Antibody edits against NADH dehydrogenase assembly factor 3

The target is NADH dehydrogenase [ubiquinone] 1 alpha subcomplex assembly factor 3, from Glomeromycetes.

Target sequence: MASAFHNMFDDSATRSVTLVKQIRDDGFLLSSNVRLFGPVILLNGDVFLWDVPQNSKLSDEWNVDFMKIFEVIVPKPELLIVGTGKSIVPIAPKIRQYIHKLGMQIEILDTKNASSTFNVLTEEGRRVAAALLPLKPTSARTGKAL

Starting antibody Fv, with VH and VL each numbered sequentially: VH: QVQLQESGPGLVKPSETLSLTCTVSGFSDSIYGDHWVRQAPGKGLEWLGVIFLDDYTHYNTPFTSRLTISVDTSKNQFSLKLSSVTAADTAVYYCARLQGRRGLHWGQGTLVTVSS VL: EIVLTQSPDFQSVTPKEKVTITCRASQSKYQILHWYQQKPDQSPKLLIKHATELASGIPSRFSGSGSGTDFTLTINSLEAEDAATYYCQQTYGGPITFGQGTKLEIK

Folding the sequences together gives this model.
Amino acid sequence: MASAFHNMFDDSATRSVTLVKQIRDDGFLLSSNVRLFGPVILLNGDVFLWDVPQNSKLSDEWNVDFMKIFEVIVPKPELLIVGTGKSIVPIAPKIRQYIHKLGMQIEILDTKNASSTFNVLTEEGRRVAAALLPLKPTSARTGKAL
Amino acid sequence: QVQLQESGPGLVKPSETLSLTCTVSGFSDSIYGDHWVRQAPGKGLEWLGVIFLDDYTHYNTPFTSRLTISVDTSKNQFSLKLSSVTAADTAVYYCARLQGRRGLHWGQGTLVTVSS
Amino acid sequence: EIVLTQSPDFQSVTPKEKVTITCRASQSKYQILHWYQQKPDQSPKLLIKHATELASGIPSRFSGSGSGTDFTLTINSLEAEDAATYYCQQTYGGPITFGQGTKLEIK
């Protein structure tokens, strides 16, 4: 009966966020229609290229330095969602401990699940960030396969 | 304004495949997921599954072997196929799309009866 | 998987009384909780979003509270039109879970 008028204001509130529109083998298409190659971080409506190791031994290769942006960012997200590529890959426990010490929670998923989870929680108004590996290892610096 | 409309046969024979389509009209990209939910007569709401862009799906565990959700972006439609149906699958089927901070937008629902 | 358990399953209530419906989640994660009202032969209607925020067009006699694992829907002065089934619903991403429902009937 009055639903058409009711919808216009609620829909406009989501236009300032950057979401994952498409997941490609080598990167992402964002809701802003920006195409990025390689790993990315989505944080506070912005996107950052994320130059991290992308092999199956993330627990050996990742250290807290790759997460330093979360130490300095204000406001901090309440949840970090990590997408580890085509499948879930464990990360080093020291990274979980570091994120928890920053007052955040962390969730490790495959990249498709991480992207959809990030989009849904962002739309529902939750303050979340995503750190996503592409489906296939791809250099954030060159856009080329690794 | 987004509107959702379920369509498909209201009667399906046991052991056959229940097939429904949801047509979405109005403004919207489906970034946040398109859902199917059902409700058997006199029972509660039962979530069946969701599909996202890039055809990424989650299915409710009891349905993983029988349920397929798909999308046709050129027609702004998404579909449900539930195979090997029995009388227990008789229900009102709803499609729903997450849109803005308003939660799910629901279709009107369509009754599907599984009977000989 | 997060399971939502509502209480009570059924309640018969005199008009103008206060009604409280509870929803308990099996665990606390980053999930978002909503409350829906469903009248016979109708689609569910959003009442409360994000546990406590009244949806547009919903009368102020409805309110929601709680966090973590324990959530409450309150109707402060029940009206005849409030006879319906009430569901809590959560999501923590893609999957959705509904509570089993609370049927509210007017004496």

None of these binders has been made or assayed; all structures and binding effects are predictions.

Problem 1. What does VL Tyr30Lys, in CDR-L1, do to the starting design?

Solution. Predicted binding is reduced, so the start remains the running best. The tyrosine lies against target Leu79, Glu107 and Leu121, whereas lysine keeps only the backbone hydrogen bond to target Arg126. A charged, flexible chain probably covers those leucines less well than a ring.

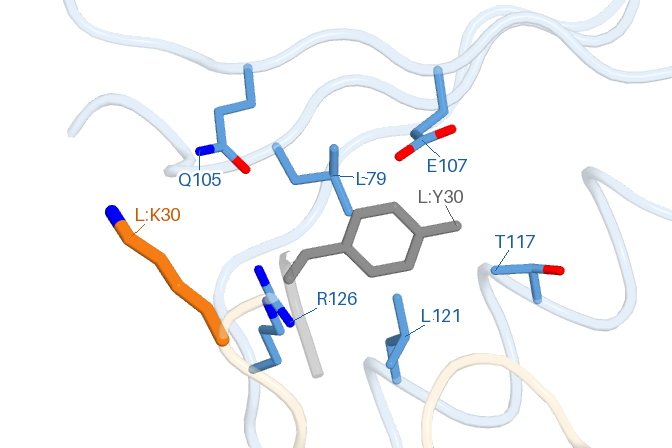
VL Tyr30Lys near target Leu79, Glu107 and Leu121, with the old side chain gray, the new one orange and target residues blue. Here and below, any dashes link polar atoms that lie close in one sampled model; the text goes by what most predictions agree on, which may be fewer bonds.

Problem 2. How does VH Phe52Ser + VH Tyr56Glu, in CDR-H2, fare?

Solution. This mutant is a poorer predicted binder. Beforehand, VH Phe52 touches target Ser116 and Val120, and VH Tyr56 meets Lys112, Asn113 and Ser116 on the same target helix. The mutant cannot be placed reliably, so its contacts offer no explanation and neither edit can be singled out.

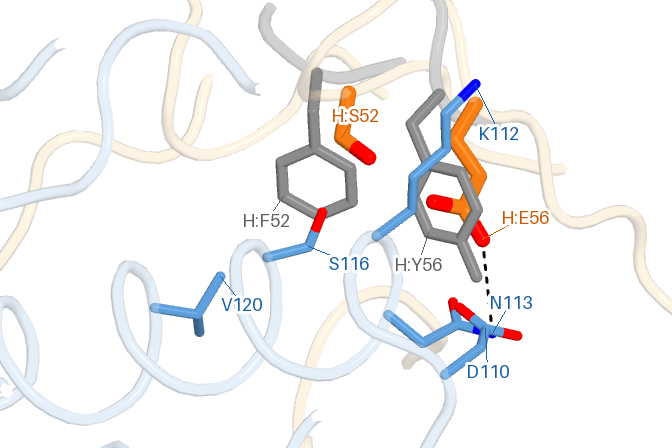
VH Phe52Ser + VH Tyr56Glu with target Lys112, Asn113, Ser116 and Val120.

Problem 3. What follows from VH Tyr32Leu + VH Leu53Phe, in CDR-H1 and CDR-H2?

Solution. Predicted binding is improved, and both edits enter the running best. VH Leu32 still touches target Asn119 and Glu123, though without the tyrosine's hydrogen bond to Glu123 or its contact with target Leu19. Where VH Leu53 meets only target Lys21, phenylalanine also reaches Val20, Ile23, Ser115 and Ser116, apparently filling space between strand and helix. Nearby, VH Asp55 gains a salt bridge to target Lys112, while VH Asp54 lets go of target Gln22 and Ile23. This mutant alone cannot apportion the credit.

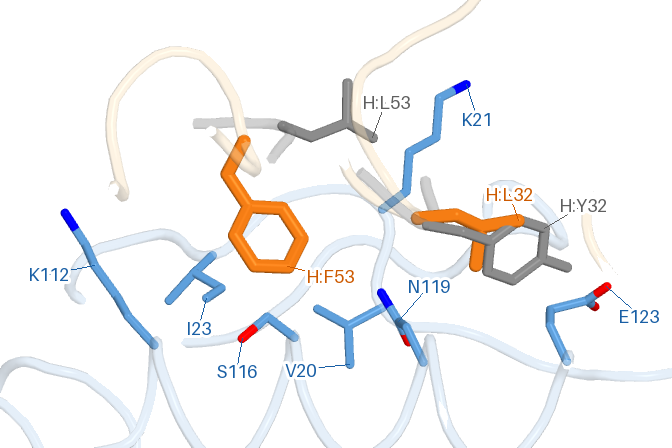
VH Tyr32Leu + VH Leu53Phe with target Lys21, Ile23, Asn119 and Glu123.

Problem 4. What is the effect of VL His50Lys, in CDR-L2?

Solution. Predicted binding is essentially unchanged, and histidine stays. It rests against target Glu124 and hydrogen-bonds to that residue's backbone, while lysine only grazes target Glu124 and Gly125. The contacts do not explain why this loss costs so little.

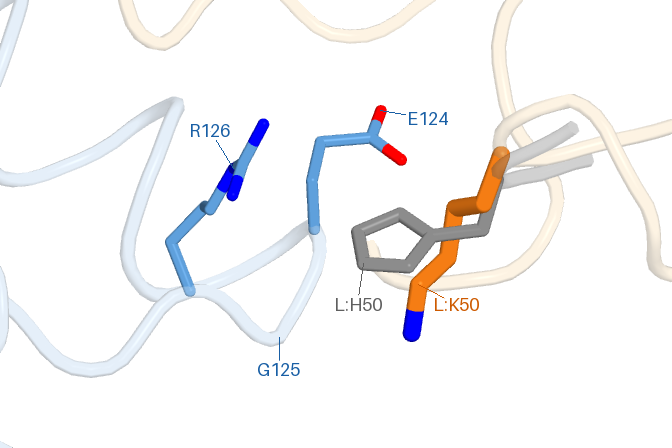
VL His50Lys beside target Glu124 and Gly125.

Problem 5. How does VH Tyr56Gly + VL Tyr30Arg compare with the running best?

Solution. It is a far poorer predicted binder. Glycine gives up the packing against target Lys112 and Asn113, and neighbouring VH Phe53 and VH Asp55 lose their contacts with that helix. Arginine trades packing on target Leu79 and Gln105 for a salt bridge to target Glu78. It keeps the backbone hydrogen bond to target Arg126 but brings two positive charges close together. Either edit could contribute.

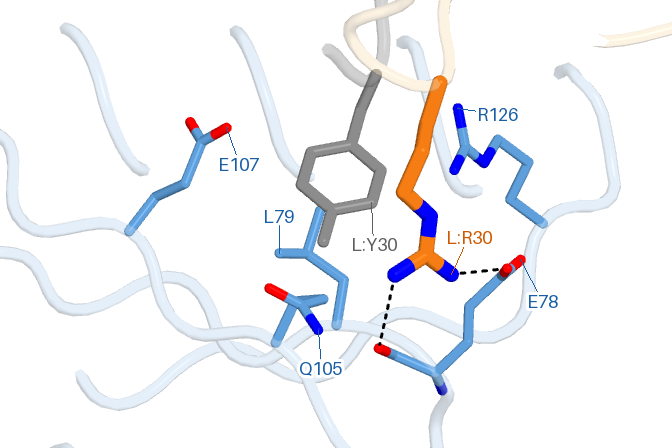
VL Tyr30Arg among target Glu78, Leu79, Gln105 and Arg126.

Problem 6. What happens with VL Gly93Glu, in CDR-L3?

Solution. The edit reduces predicted binding. Glycine makes only slight contact with target Thr117 and Val120. Glutamate places a negative charge near target Glu107, so repulsion is a likely cause.

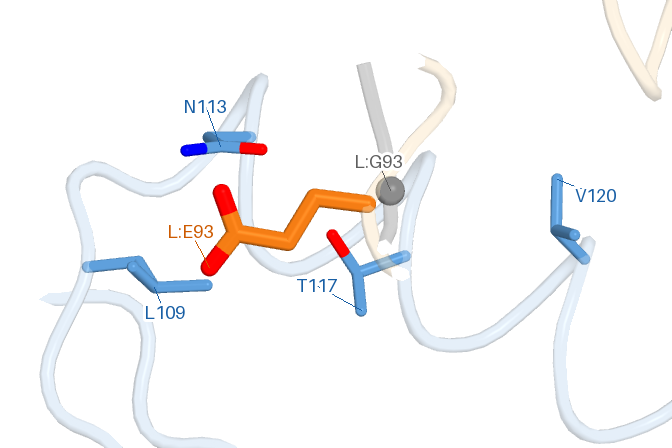
VL Gly93Glu near target Thr117 and Val120.

Problem 7. What does VH Ile31Phe + VH Tyr56Asn, in CDR-H1 and CDR-H2, do?

Solution. The pair makes a poorer predicted binder. Phenylalanine keeps the isoleucine's contacts with target Leu19 and Lys21, and a backbone hydrogen bond replaces packing on target Asn119. Asparagine hydrogen-bonds to target Asn113 but no longer covers Lys112, and VH Phe53 and VH Asp55 again lose their helix contacts.

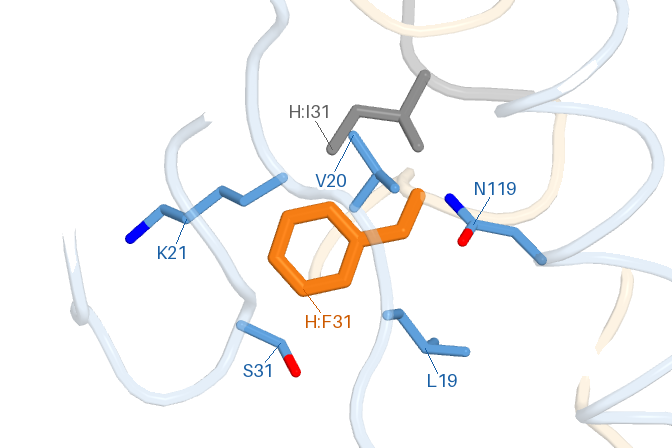
VH Ile31Phe with target Leu19, Lys21 and Asn119.

Problem 8. And VH Ile31Phe alone?

Solution. Predicted binding is about the same, so isoleucine is retained. The ring touches target Leu19, Lys21 and additionally Ser31, and the backbone hydrogen bond to target Asn119 reappears. This points to VH Tyr56Asn as the costly edit in the previous mutant.

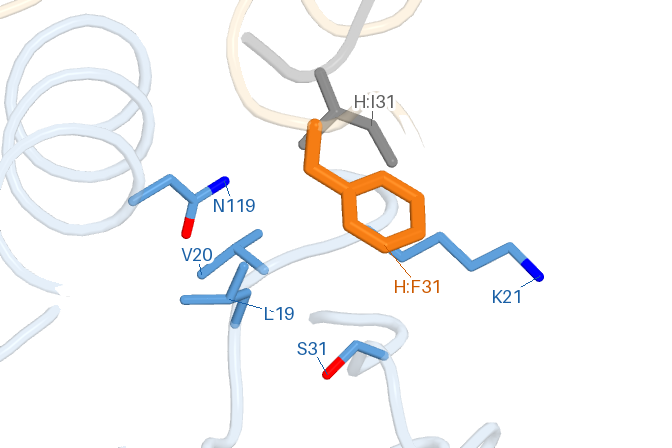
VH Ile31Phe with target Leu19, Lys21, Ser31 and Asn119.

Problem 9. How does VH Phe52Val, in CDR-H2, fare?

Solution. This mutant is a better predicted binder and becomes the running best. Valine keeps the contact with target Ser116 but not Val120, and VL His34 loses its hydrogen bond to target Glu124. These losses do not explain the gain, though a compact nonpolar side chain may fit more easily against the helix.

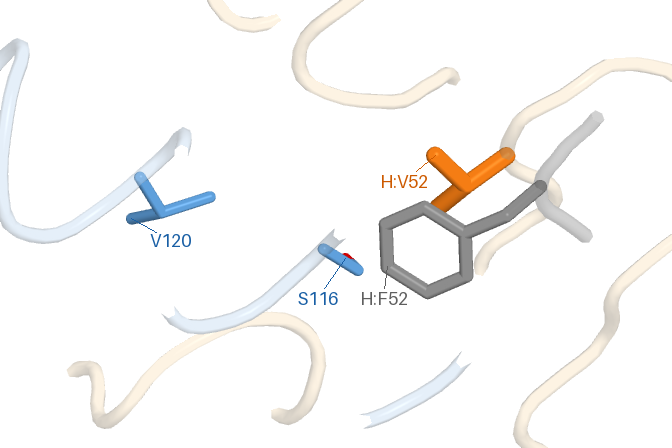
VH Phe52Val beside target Ser116 and Val120.

Problem 10. What comes of VL Tyr92Trp, in CDR-L3?

Solution. It leaves predicted binding practically unchanged and is not kept. Tyrosine hydrogen-bonds to target Glu107, whereas tryptophan leans on target Leu79 and Glu107. The added packing may offset the lost bond.

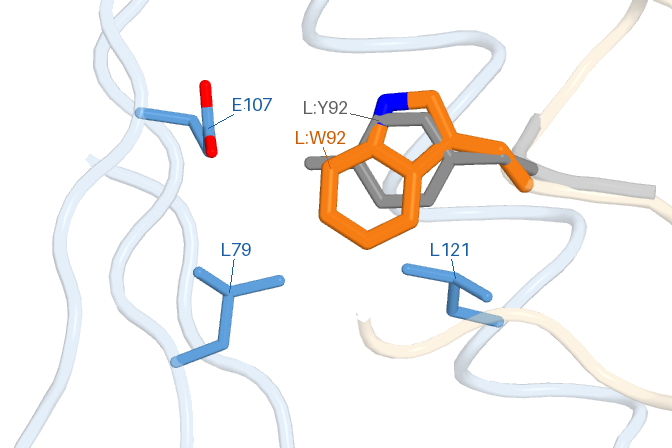
VL Tyr92Trp near target Leu79 and Glu107.

Problem 11. What is the effect of VH Leu32Tyr, in CDR-H1?

Solution. Predicted binding is reduced, so leucine stays. Tyrosine regains its contact with target Leu19 and its hydrogen bond to target Glu123, but lacks the contact that leucine now makes with target Val120. Nonpolar fit against the helix seems to matter more here than the hydrogen bond.

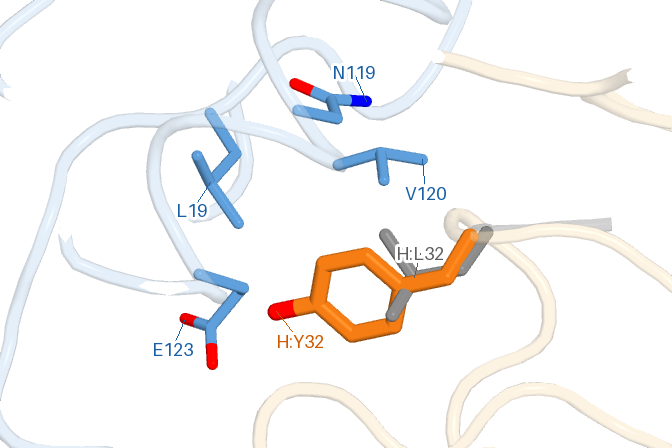
VH Leu32Tyr with target Leu19, Val120 and Glu123.

Problem 12. What happens with VH Gly100Met + VH Arg101Leu, in CDR-H3?

Solution. The result is a poorer predicted binder. Both original residues lightly brush target Glu123 and Glu124. Methionine settles against Glu123, while leucine hardly reaches it. Losing glycine's flexibility or a positive charge near this acidic patch could be responsible, but the edits are not separated.

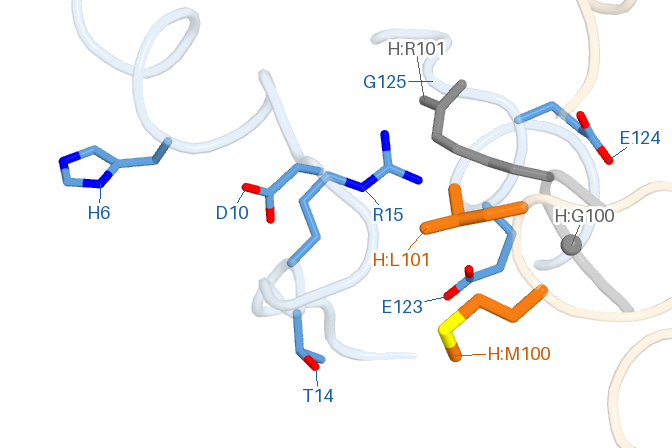
VH Gly100Met + VH Arg101Leu near target Thr14, Glu123 and Glu124.

Problem 13. What does VH Leu98Arg, in CDR-H3, do?

Solution. It improves predicted binding and joins the running best. Arginine preserves the leucine's contact with target Val120 and adds a salt bridge to target Glu124. Its hydrocarbon stem and charged tip appear to suit these adjacent nonpolar and acidic surfaces. VL Tyr92 also gains contact with target Thr117.

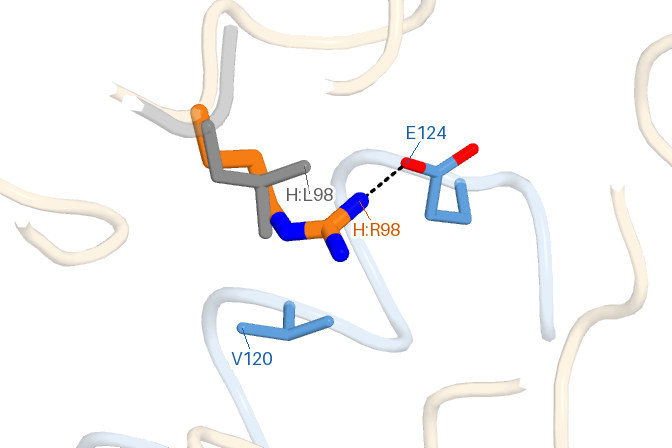
VH Leu98Arg beside target Val120 and Glu124.

Problem 14. How does VH Phe53Asp + VH Arg101Lys compare?

Solution. Predicted binding is greatly reduced. The ring's packing across target Val20, Lys21, Ile23, Ser115 and Ser116 shrinks to a faint touch on Lys21. Lysine also loses the arginine's hydrogen bond to the backbone of target Glu124. The missing ring is the likelier cause, although this pair cannot establish that.

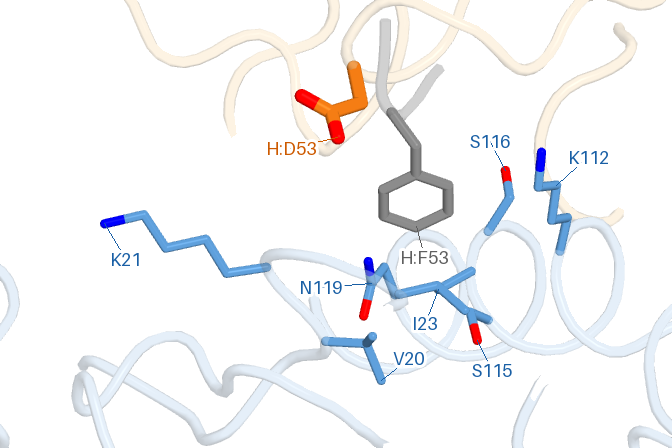
VH Phe53Asp among target Val20, Lys21, Ile23 and Ser116.

Problem 15. What follows from VH Tyr56Ala?

Solution. Alanine gives a poorer predicted binder. It still touches target Lys112 but loses the packing on target Asn113 and the hydrogen bond that tyrosine now makes to target Asp110. A methyl group is probably too short to cover this end of the helix.

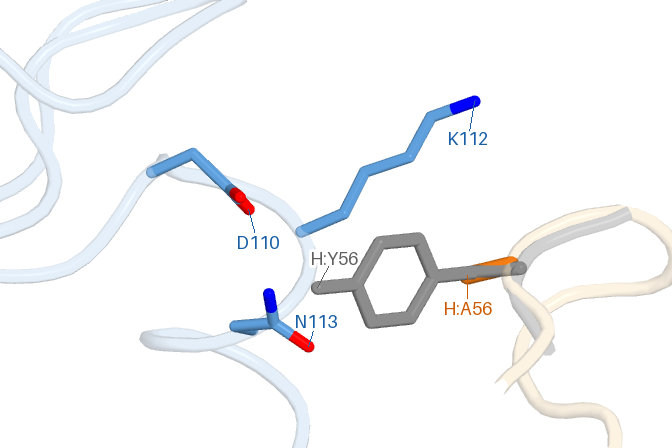
VH Tyr56Ala with target Asp110, Lys112 and Asn113.

Problem 16. What comes of VH Phe53His?

Solution. This mutant is a much poorer predicted binder. Histidine hydrogen-bonds to the backbone of target Lys21 but loses the phenylalanine's broad packing across strand and helix. The site seems to need nonpolar bulk that a smaller, polar ring cannot supply.

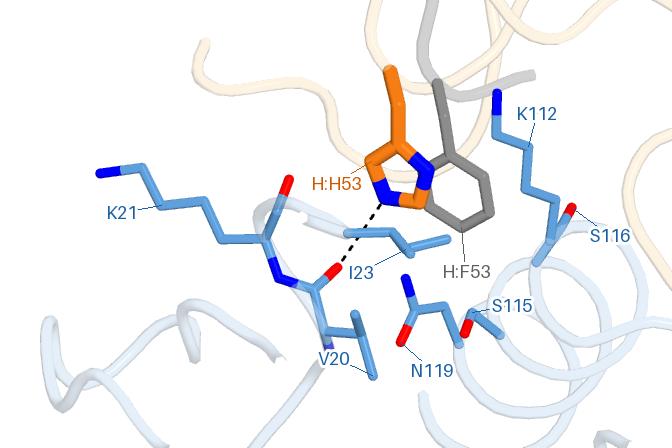
VH Phe53His among target Val20, Lys21, Ile23 and Ser116.

Problem 17. How does VH Arg101Ser fare?

Solution. Predicted binding is roughly unchanged, and arginine stays. Serine loses the hydrogen bond to the backbone of target Glu124 and merely skims it and Glu123. That bond appears dispensable, which further implicates VH Phe53Asp in Problem 14.

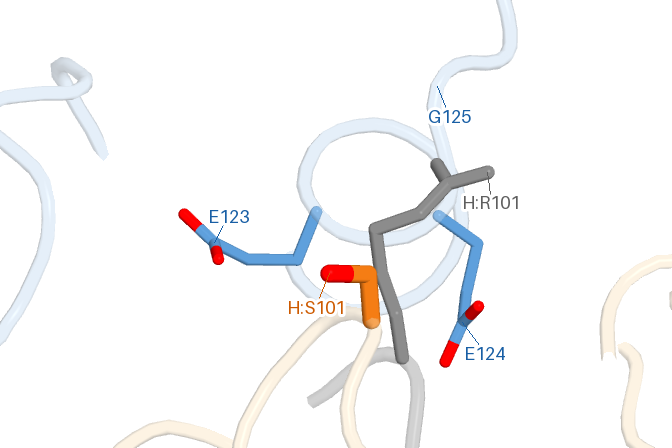
VH Arg101Ser near target Glu123 and Glu124.

The overall best carries VH Tyr32Leu + VH Phe52Val + VH Leu53Phe + VH Leu98Arg and is a far better predicted binder than the start.

Its sequence: VH: QVQLQESGPGLVKPSETLSLTCTVSGFSDSILGDHWVRQAPGKGLEWLGVIVFDDYTHYNTPFTSRLTISVDTSKNQFSLKLSSVTAADTAVYYCARRQGRRGLHWGQGTLVTVSS VL: EIVLTQSPDFQSVTPKEKVTITCRASQSKYQILHWYQQKPDQSPKLLIKHATELASGIPSRFSGSGSGTDFTLTINSLEAEDAATYYCQQTYGGPITFGQGTKLEIK

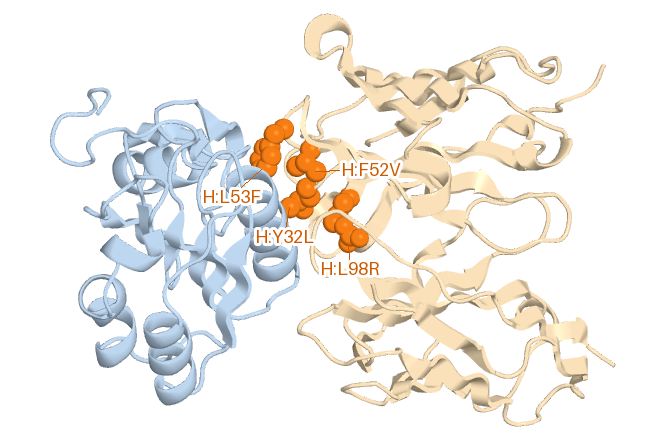
The final complex, with the target pale blue, the binder pale orange and side chains that differ from the start as orange spheres.

Against this target, the predictions favor large aromatic side chains at the main packing sites: VH Phe53 between the target's Lys21 strand and Ser116 helix, VH Tyr56 over target Lys112 and Asn113, and VL Tyr30 on target Leu79. Along the helix they prefer the smaller, nonpolar VH Leu32 and VH Val52, with VH Arg98 spanning target Val120 and Glu124. VH positions 31 and 101 and VL positions 50 and 92 tolerate the single edits tried. The predictions argue against small, more polar or charged replacements for the three key rings, even those offering a new hydrogen bond or salt bridge, and against a negative charge at VL position 93, near target Glu107.